Nanobody substitutions at a site on a bacterial MmcQ/YjbR protein

A tryptophan on a loop is the landmark of this site on a bacterial MmcQ/YjbR family DNA-binding protein. A second loop offers a tyrosine and prolines, and nearby strands add arginine and lysine. All structures and binding effects described here are computed predictions, not experimental results.

Target sequence: MERAAEPAERFRRLCLALPEAYEQETWGSATYRVRGRIFAMQGGEARAVTVTCKSPPGVRDAMVQEDPGRFYVPPYVGPKGWIGVRLSSAVDWAELADLIEWSYRATAPKRVAARLDGAGR

Starting nanobody: QVQLQESGGGLVQAGSSLRLACAATGSITSSYDRGWYRQAPGKQRGMVAIITSDGETYYADSVKGRFTISRDNAKNTVYLQMNSLKPEDTATYYCHAIRLDDDALSFDVEEYWGQGTQVTVSS

A model of the two together, with the target as the first chain:
């Protein structure tokens, strides 16, 4: 793991490991979808890789307040309850995986998301 | 048939201004959110500015305070006023239209892109 592009690829693999998840370009960037609905996406300008996903109520503002260097309120989707995560420095991958999974469970049909529970999590 | 057509790009010196325009036709109505994205060679396409159907505006941090998006619904045209241009603003600028369902990010998305207009800012 040796370059700035590697965090984006790791994020991609985390998203695609979820049941029926697939990648589709929207807004000129990778979005990750289940049954047509977006649960995570990549963003940011050329030198600052970011990712966004849905956030549990109240959690985003707390995370941004506690660590504004890693978390932020993205434009456009932020008012809709999404959290932005900067991947330009040290990434807590367990924390990010938890955020992605929550967003996925809030997005996927319950029977599809239940496959995470049956897979021996 | 062309759905979105950009104009106004060009070569300018740093510190100059440009105004881009994006005319829409056909099924792209005033109910669409409209925006500008840009892509430099070897980079991902990134959001520059969005204006929603309700008139709310959003900007990338790198352009906030320098760029202004506006729309003229009578002409079905969206503008990007770009002031205090910098060499790092050099890119192909694409206009964009999207209509989201009642949950902005959940499902049936009608998305359109223009072909792009080049903006080059020399030092």

Numbering is sequential along each chain, with no antibody scheme applied. Initially, the nanobody's Y37, H96, I98, L100 and W113 surround target W27, while its D33, I50, T52 and Y58 gather around target Y76. Each variant is compared with the parent, the best design so far, and substitutions are always in the nanobody.

The first variant combines I50→V and E111→Y. In CDR2, I50 rests against target Y76; in CDR3, E111 touches target T26 and hydrogen-bonds to the W27 backbone. The variant comes out behind in the prediction and has no reliable pose. Shortening the isoleucine or losing the carboxylate could each be responsible.

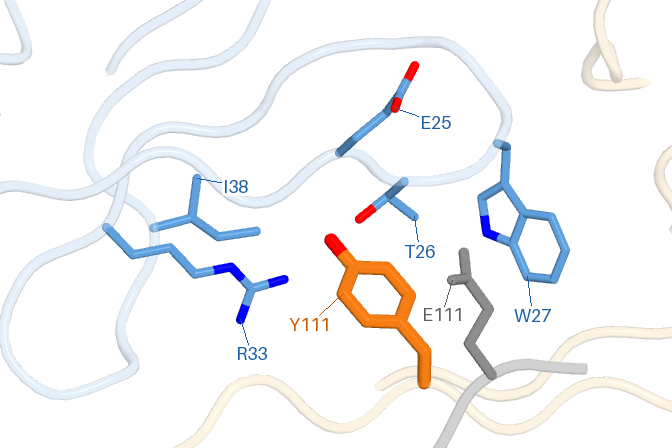
E111→Y near target T26, W27 and R33, with the old side chain gray, the new one orange and target residues blue. The close-ups each come from a single predicted structure, whose polar contacts are dashed; the text counts only contacts that most of the models share.

D33→N and Y59→L follow. D33, in CDR1, hydrogen-bonds to target Y76, while Y59, in CDR2, only grazes target P75. The modelled interface deteriorates sharply, leaving the placement uncertain. Neutral asparagine may be a poorer acceptor for the tyrosine hydroxyl, though Y59→L could also contribute.

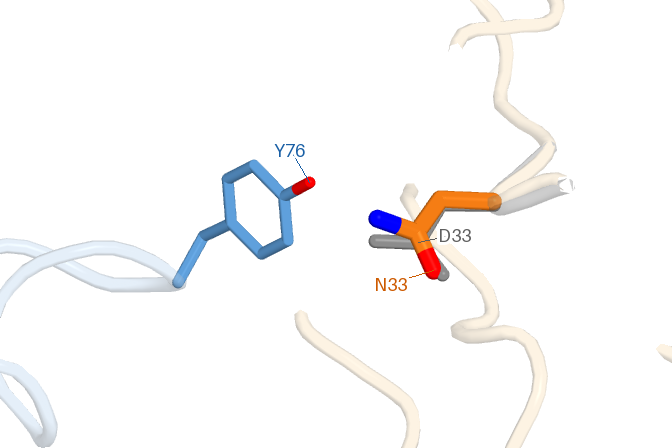
D33→N beside target Y76, overlaid on the parent's pose.

V109→T adds a hydroxyl at a CDR3 position with no lasting target contact. It is predicted to be deleterious, and no dependable pose emerges. The contacts do not explain why.

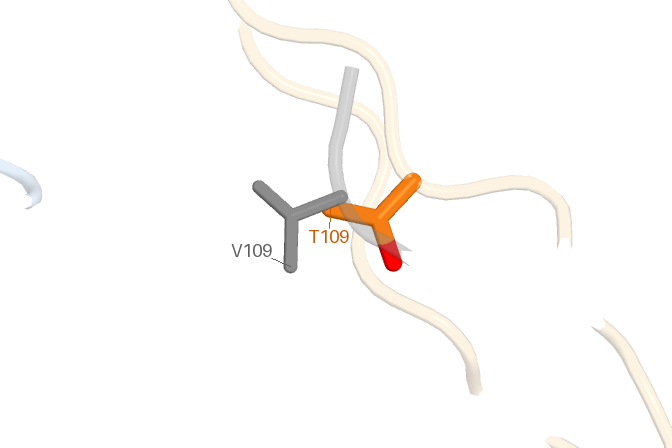
V109→T on the parent's pose, with no target residue near enough to draw.

Next, V109→T is joined by L105→W and S106→G, also in CDR3. L105 lies against target V77 and W82, and S106 against target R37. This combination comes out ahead in the prediction and becomes the parent. W105 spreads across target W27, Y76, V77 and K80, the G106 backbone hydrogen-bonds to target R33, and T109 brushes that arginine. A broad ring and a flexible glycine may help the loop settle. Given the result for V109→T alone, the gain probably needs at least one of its companions.

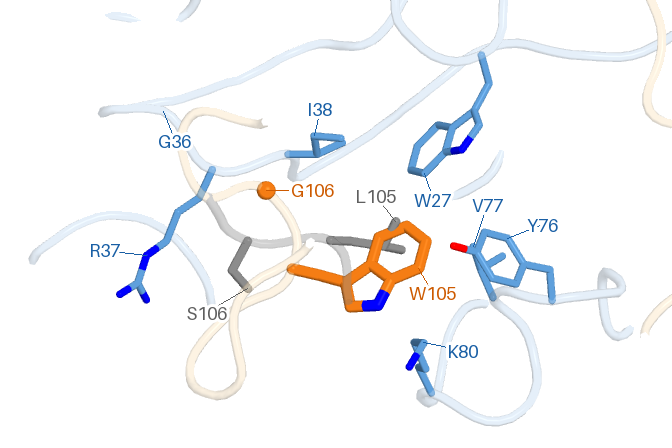
L105→W and S106→G among target W27, R37, Y76, V77 and K80.

G106→S and T109→F alter the glycine that bonds to target R33 and the threonine that skims it. The pair is predicted to be very damaging, and the pose becomes uncertain. Serine may restrict the backbone, or phenylalanine may be too bulky beside the arginine.

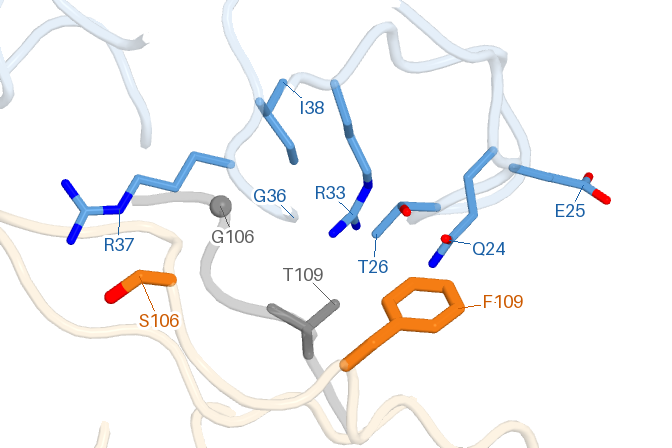
G106→S and T109→F near target R33, G36 and R37, overlaid on the parent's pose.

Y58→R replaces a CDR2 ring lying against target Y76 and P79. The variant falls far behind in the prediction, with no convincing placement. Tyrosine and proline offer surfaces that suit an aromatic partner, and a flexible, charged arginine probably covers them poorly.

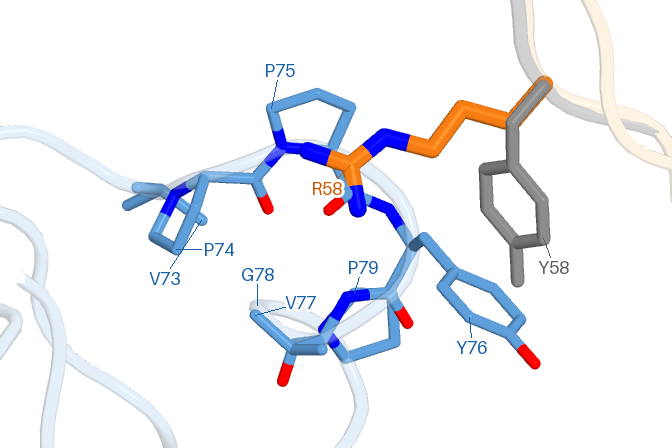
Y58→R near target P75, Y76 and P79, overlaid on the parent's pose.

Y58→F removes the hydroxyl from that same ring, while L100→I reshapes a CDR3 residue lightly touching target W27 and Y76. Together they are predicted to be neutral, so the parent stays. F58 meets target P75 and Y76, and I100 sits more firmly on W27 and Y76, but the nanobody's M47, T52 and W105 lose contacts. Set beside the arginine result, this suggests that position 58 depends more on its ring than its hydroxyl.

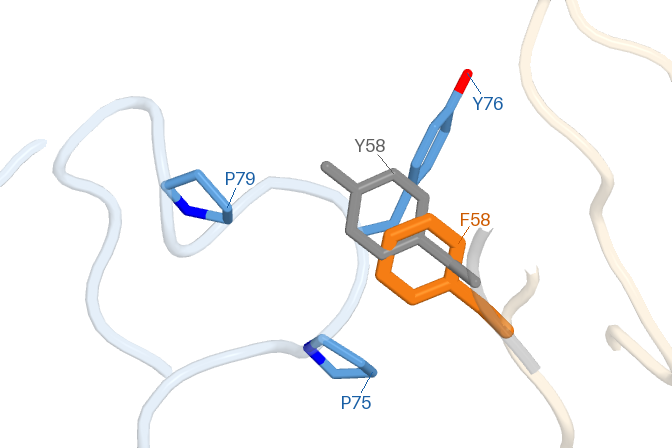
Y58→F with target P75, Y76 and P79.

D33→Y, G106→Y and T109→G change the hydrogen-bond partners of target Y76 and R33, along with the threonine grazing R33. The modelled interface deteriorates badly, and no pose is trustworthy. Large rings at two compact polar contacts may cause crowding, although the individual effects cannot be separated.

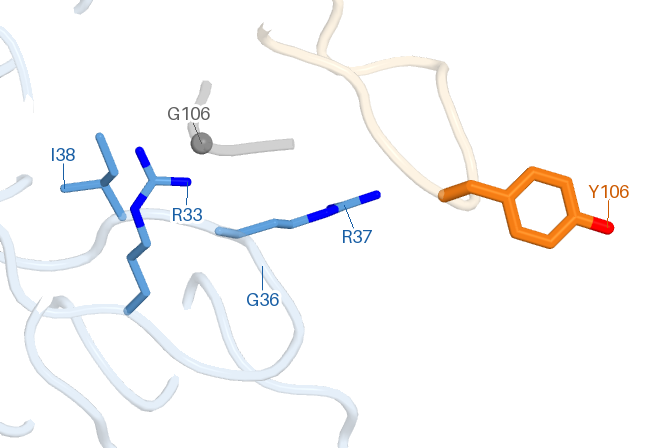
G106→Y near target R33, R37 and I38, overlaid on the parent's pose.

R99→Y changes a CDR3 residue that has no persistent contact with the target. It is predicted to be beneficial and is carried forward. Y99 makes no lasting contact either, and the nanobody's M47 and Y58 lose touch with target P75 and P79, respectively. Contacts cannot account for the gain; the tyrosine might support the shape of CDR3, or removing a positive charge might suit this basic site.

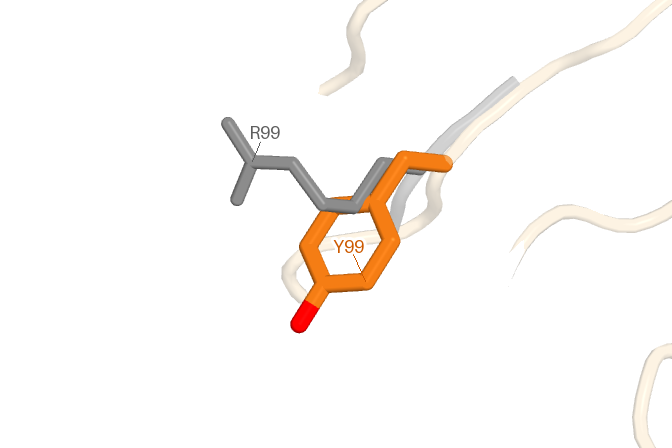
R99→Y, with no target residue close enough to show.

A104→G removes a methyl group from a CDR3 residue whose backbone hydrogen-bonds to target K54. The modelled interface improves, making this the new parent. G104 keeps the bond, and the nanobody's Y58 gains another to the backbone of target P75. Since the K54 contact needs no side chain, glycine may preserve it while letting the loop relax.

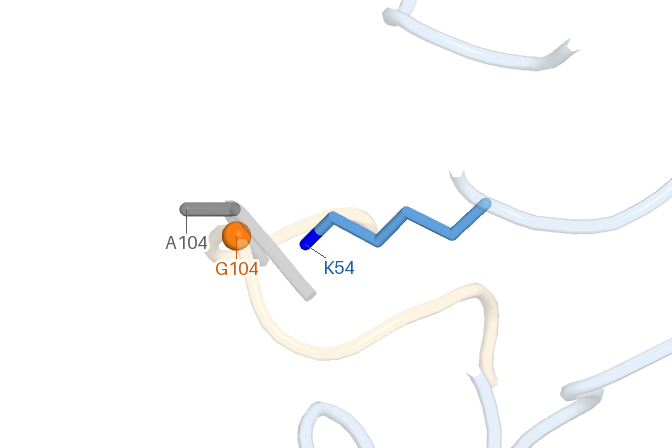
A104→G beside target K54.

F107→L, D108→P and E111→G come together in CDR3. F107 pairs backbone to backbone with target I38 and leans on V77, K80 and W82. D108 touches target R37, and E111 still engages target T26 and W27. The set is predicted to be severely deleterious and yields no reliable pose. The lost ring, the lost carboxylates and proline's constraint beside the backbone pairing are all plausible causes.

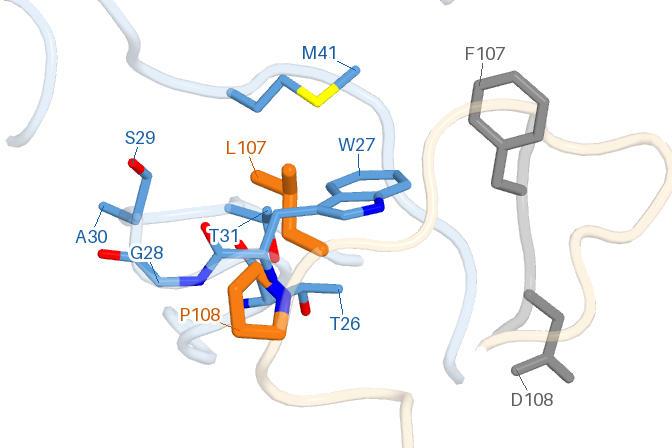
F107→L and D108→P overlaid on the parent's pose, with target residues including T26, W27 and M41.

Another CDR3 set comprises I98→Y, D101→Y and D103→E. I98 sits against target W27. Both aspartates form salt bridges with target R37, to which the D101 backbone also hydrogen-bonds. This variant comes out far behind in the prediction, its placement unresolved. Tyrosine may overfill the space beside W27, while removing one acid and lengthening the other may disturb the pairing with R37.

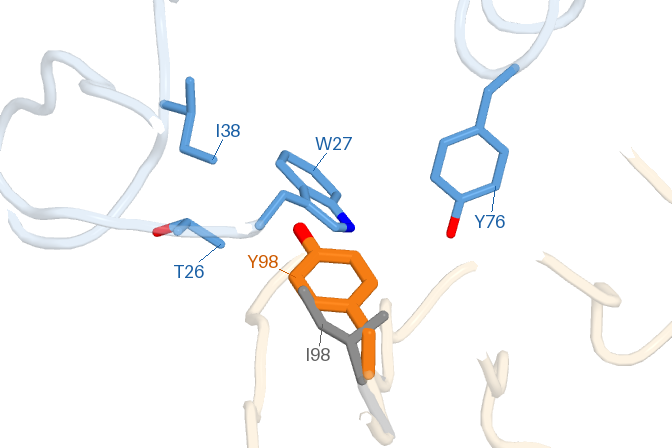
I98→Y near target T26, W27 and Y76, overlaid on the parent's pose.

I50→Y puts a ring in place of the isoleucine touching target Y76. The modelled interface deteriorates greatly, with no credible pose. This substitution stands alone, so it points directly to position 50, where a tyrosine is probably too large.

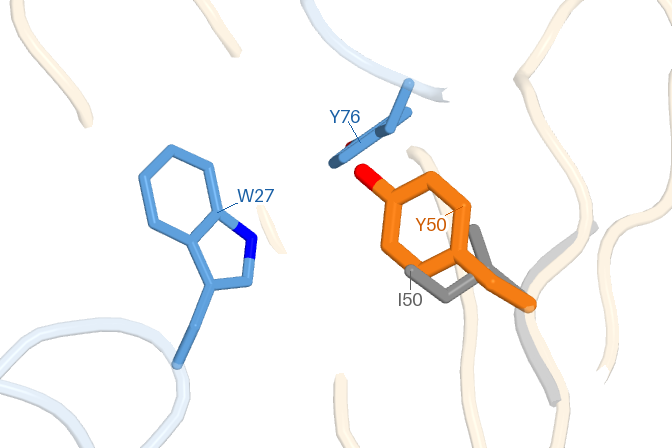
I50→Y with target W27 and Y76, overlaid on the parent's pose.

W105→Y is paired with D108→S. In the current parent's model, W105 has shifted to lie on target A106 and hydrogen-bond through its backbone to target T107, while D108 touches target R37. The pair is predicted to be advantageous, and both substitutions are kept. The Y105 backbone now bonds to target K54, and S108 grazes target G36. Hydrogen bonds from the nanobody's Y58, D101 and G104 disappear, so the contacts give no simple explanation. Smaller side chains may let the loop seat more comfortably.

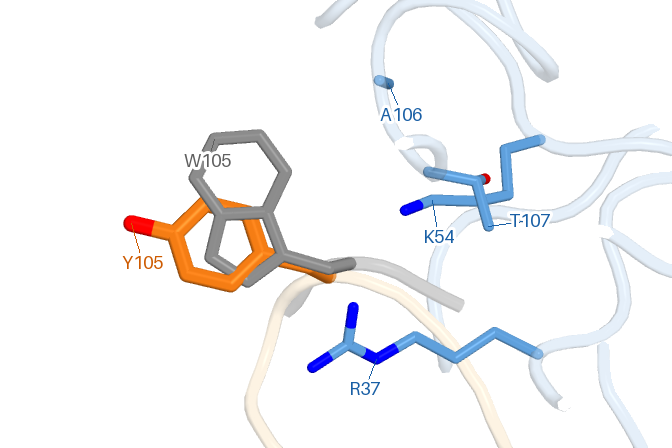
W105→Y near target R37, K54, A106 and T107.

G106→Q adds a side chain where glycine lightly touches target R37, I38 and K54. It is predicted to be highly damaging. Yet Q106 makes contact with target R37 and T107, and the nanobody's D102 gains a salt bridge to target K80. Extra contacts therefore need not mean a better design. Glycine's size or backbone freedom probably matters more, which also fits the variants carrying serine or tyrosine here.

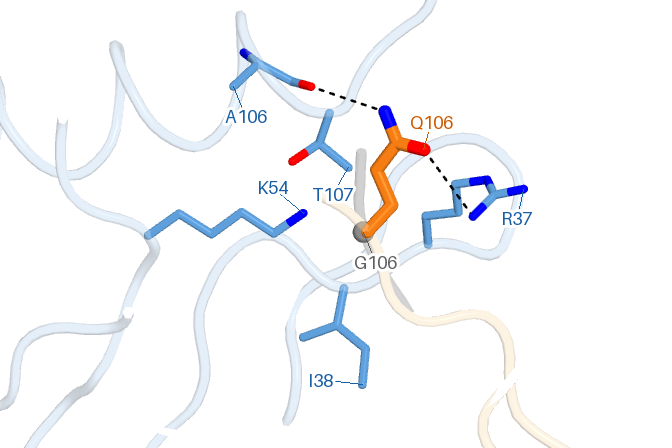
G106→Q among target R37, I38, K54 and T107.

I50→M, D102→Q and F107→V are tried together. I50 touches target Y76, D102 has no stable contact, and F107 pairs with the target I38 backbone while resting on K80 and W82. The variant lands far behind in the prediction. M50 still meets Y76 and Q102 brushes K80. V107 keeps the backbone pairing but lies on I38 instead of K80 and W82, and the nanobody's Y105 loses its bond to target K54. Losing the phenyl ring is a likely contributor, though it is not isolated.

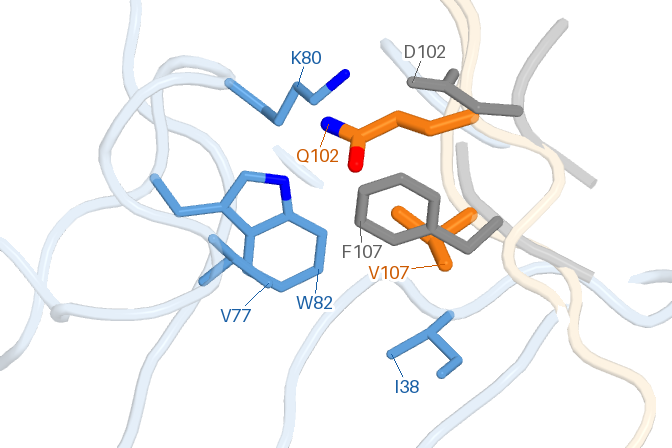
F107→V and D102→Q with target I38, V77, K80 and W82.

The best design carries R99→Y, A104→G, L105→Y, S106→G, D108→S and V109→T, all in CDR3. It comes out far ahead of the start in the prediction, with a confidently modelled interface.

Final nanobody: QVQLQESGGGLVQAGSSLRLACAATGSITSSYDRGWYRQAPGKQRGMVAIITSDGETYYADSVKGRFTISRDNAKNTVYLQMNSLKPEDTATYYCHAIYLDDDGYGFSTEEYWGQGTQVTVSS

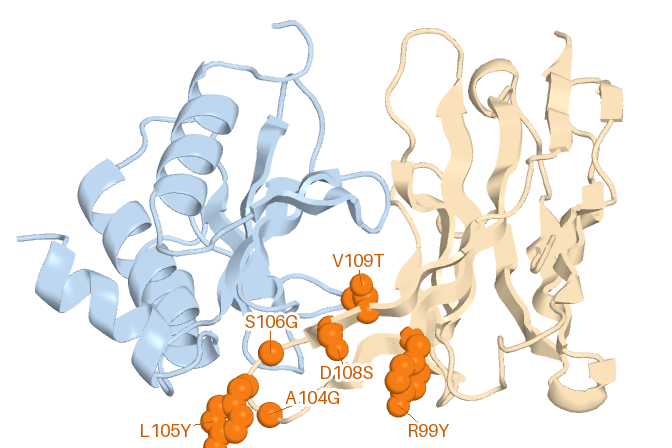
The final complex, with the target pale blue, the nanobody pale orange and side chains that differ from the start as orange spheres.

For this target, the predictions favor keeping both aromatic anchors enclosed. Target W27 is held by the nanobody's Y37, H96, I98, L100 and W113, with E111 bonding to its backbone. Target Y76 is met by a hydrogen-bonding aspartate at 33, a compact isoleucine at 50, threonine at 52 and an aromatic ring at 58.

Along CDR3, the favored design pairs D103 with target R37, T109 with target R33 and the Y105 backbone with target K54. F107 joins the target I38 backbone and lays its ring on K80 and W82. The predictions also favor glycine at 104 and 106 and tyrosine at 99, though these contribute little side-chain contact. They argue most directly against tyrosine at 50, arginine at 58 and glutamine at 106. Replacing D33, I98, F107 or E111 also looks risky, although that evidence comes only from combined substitutions.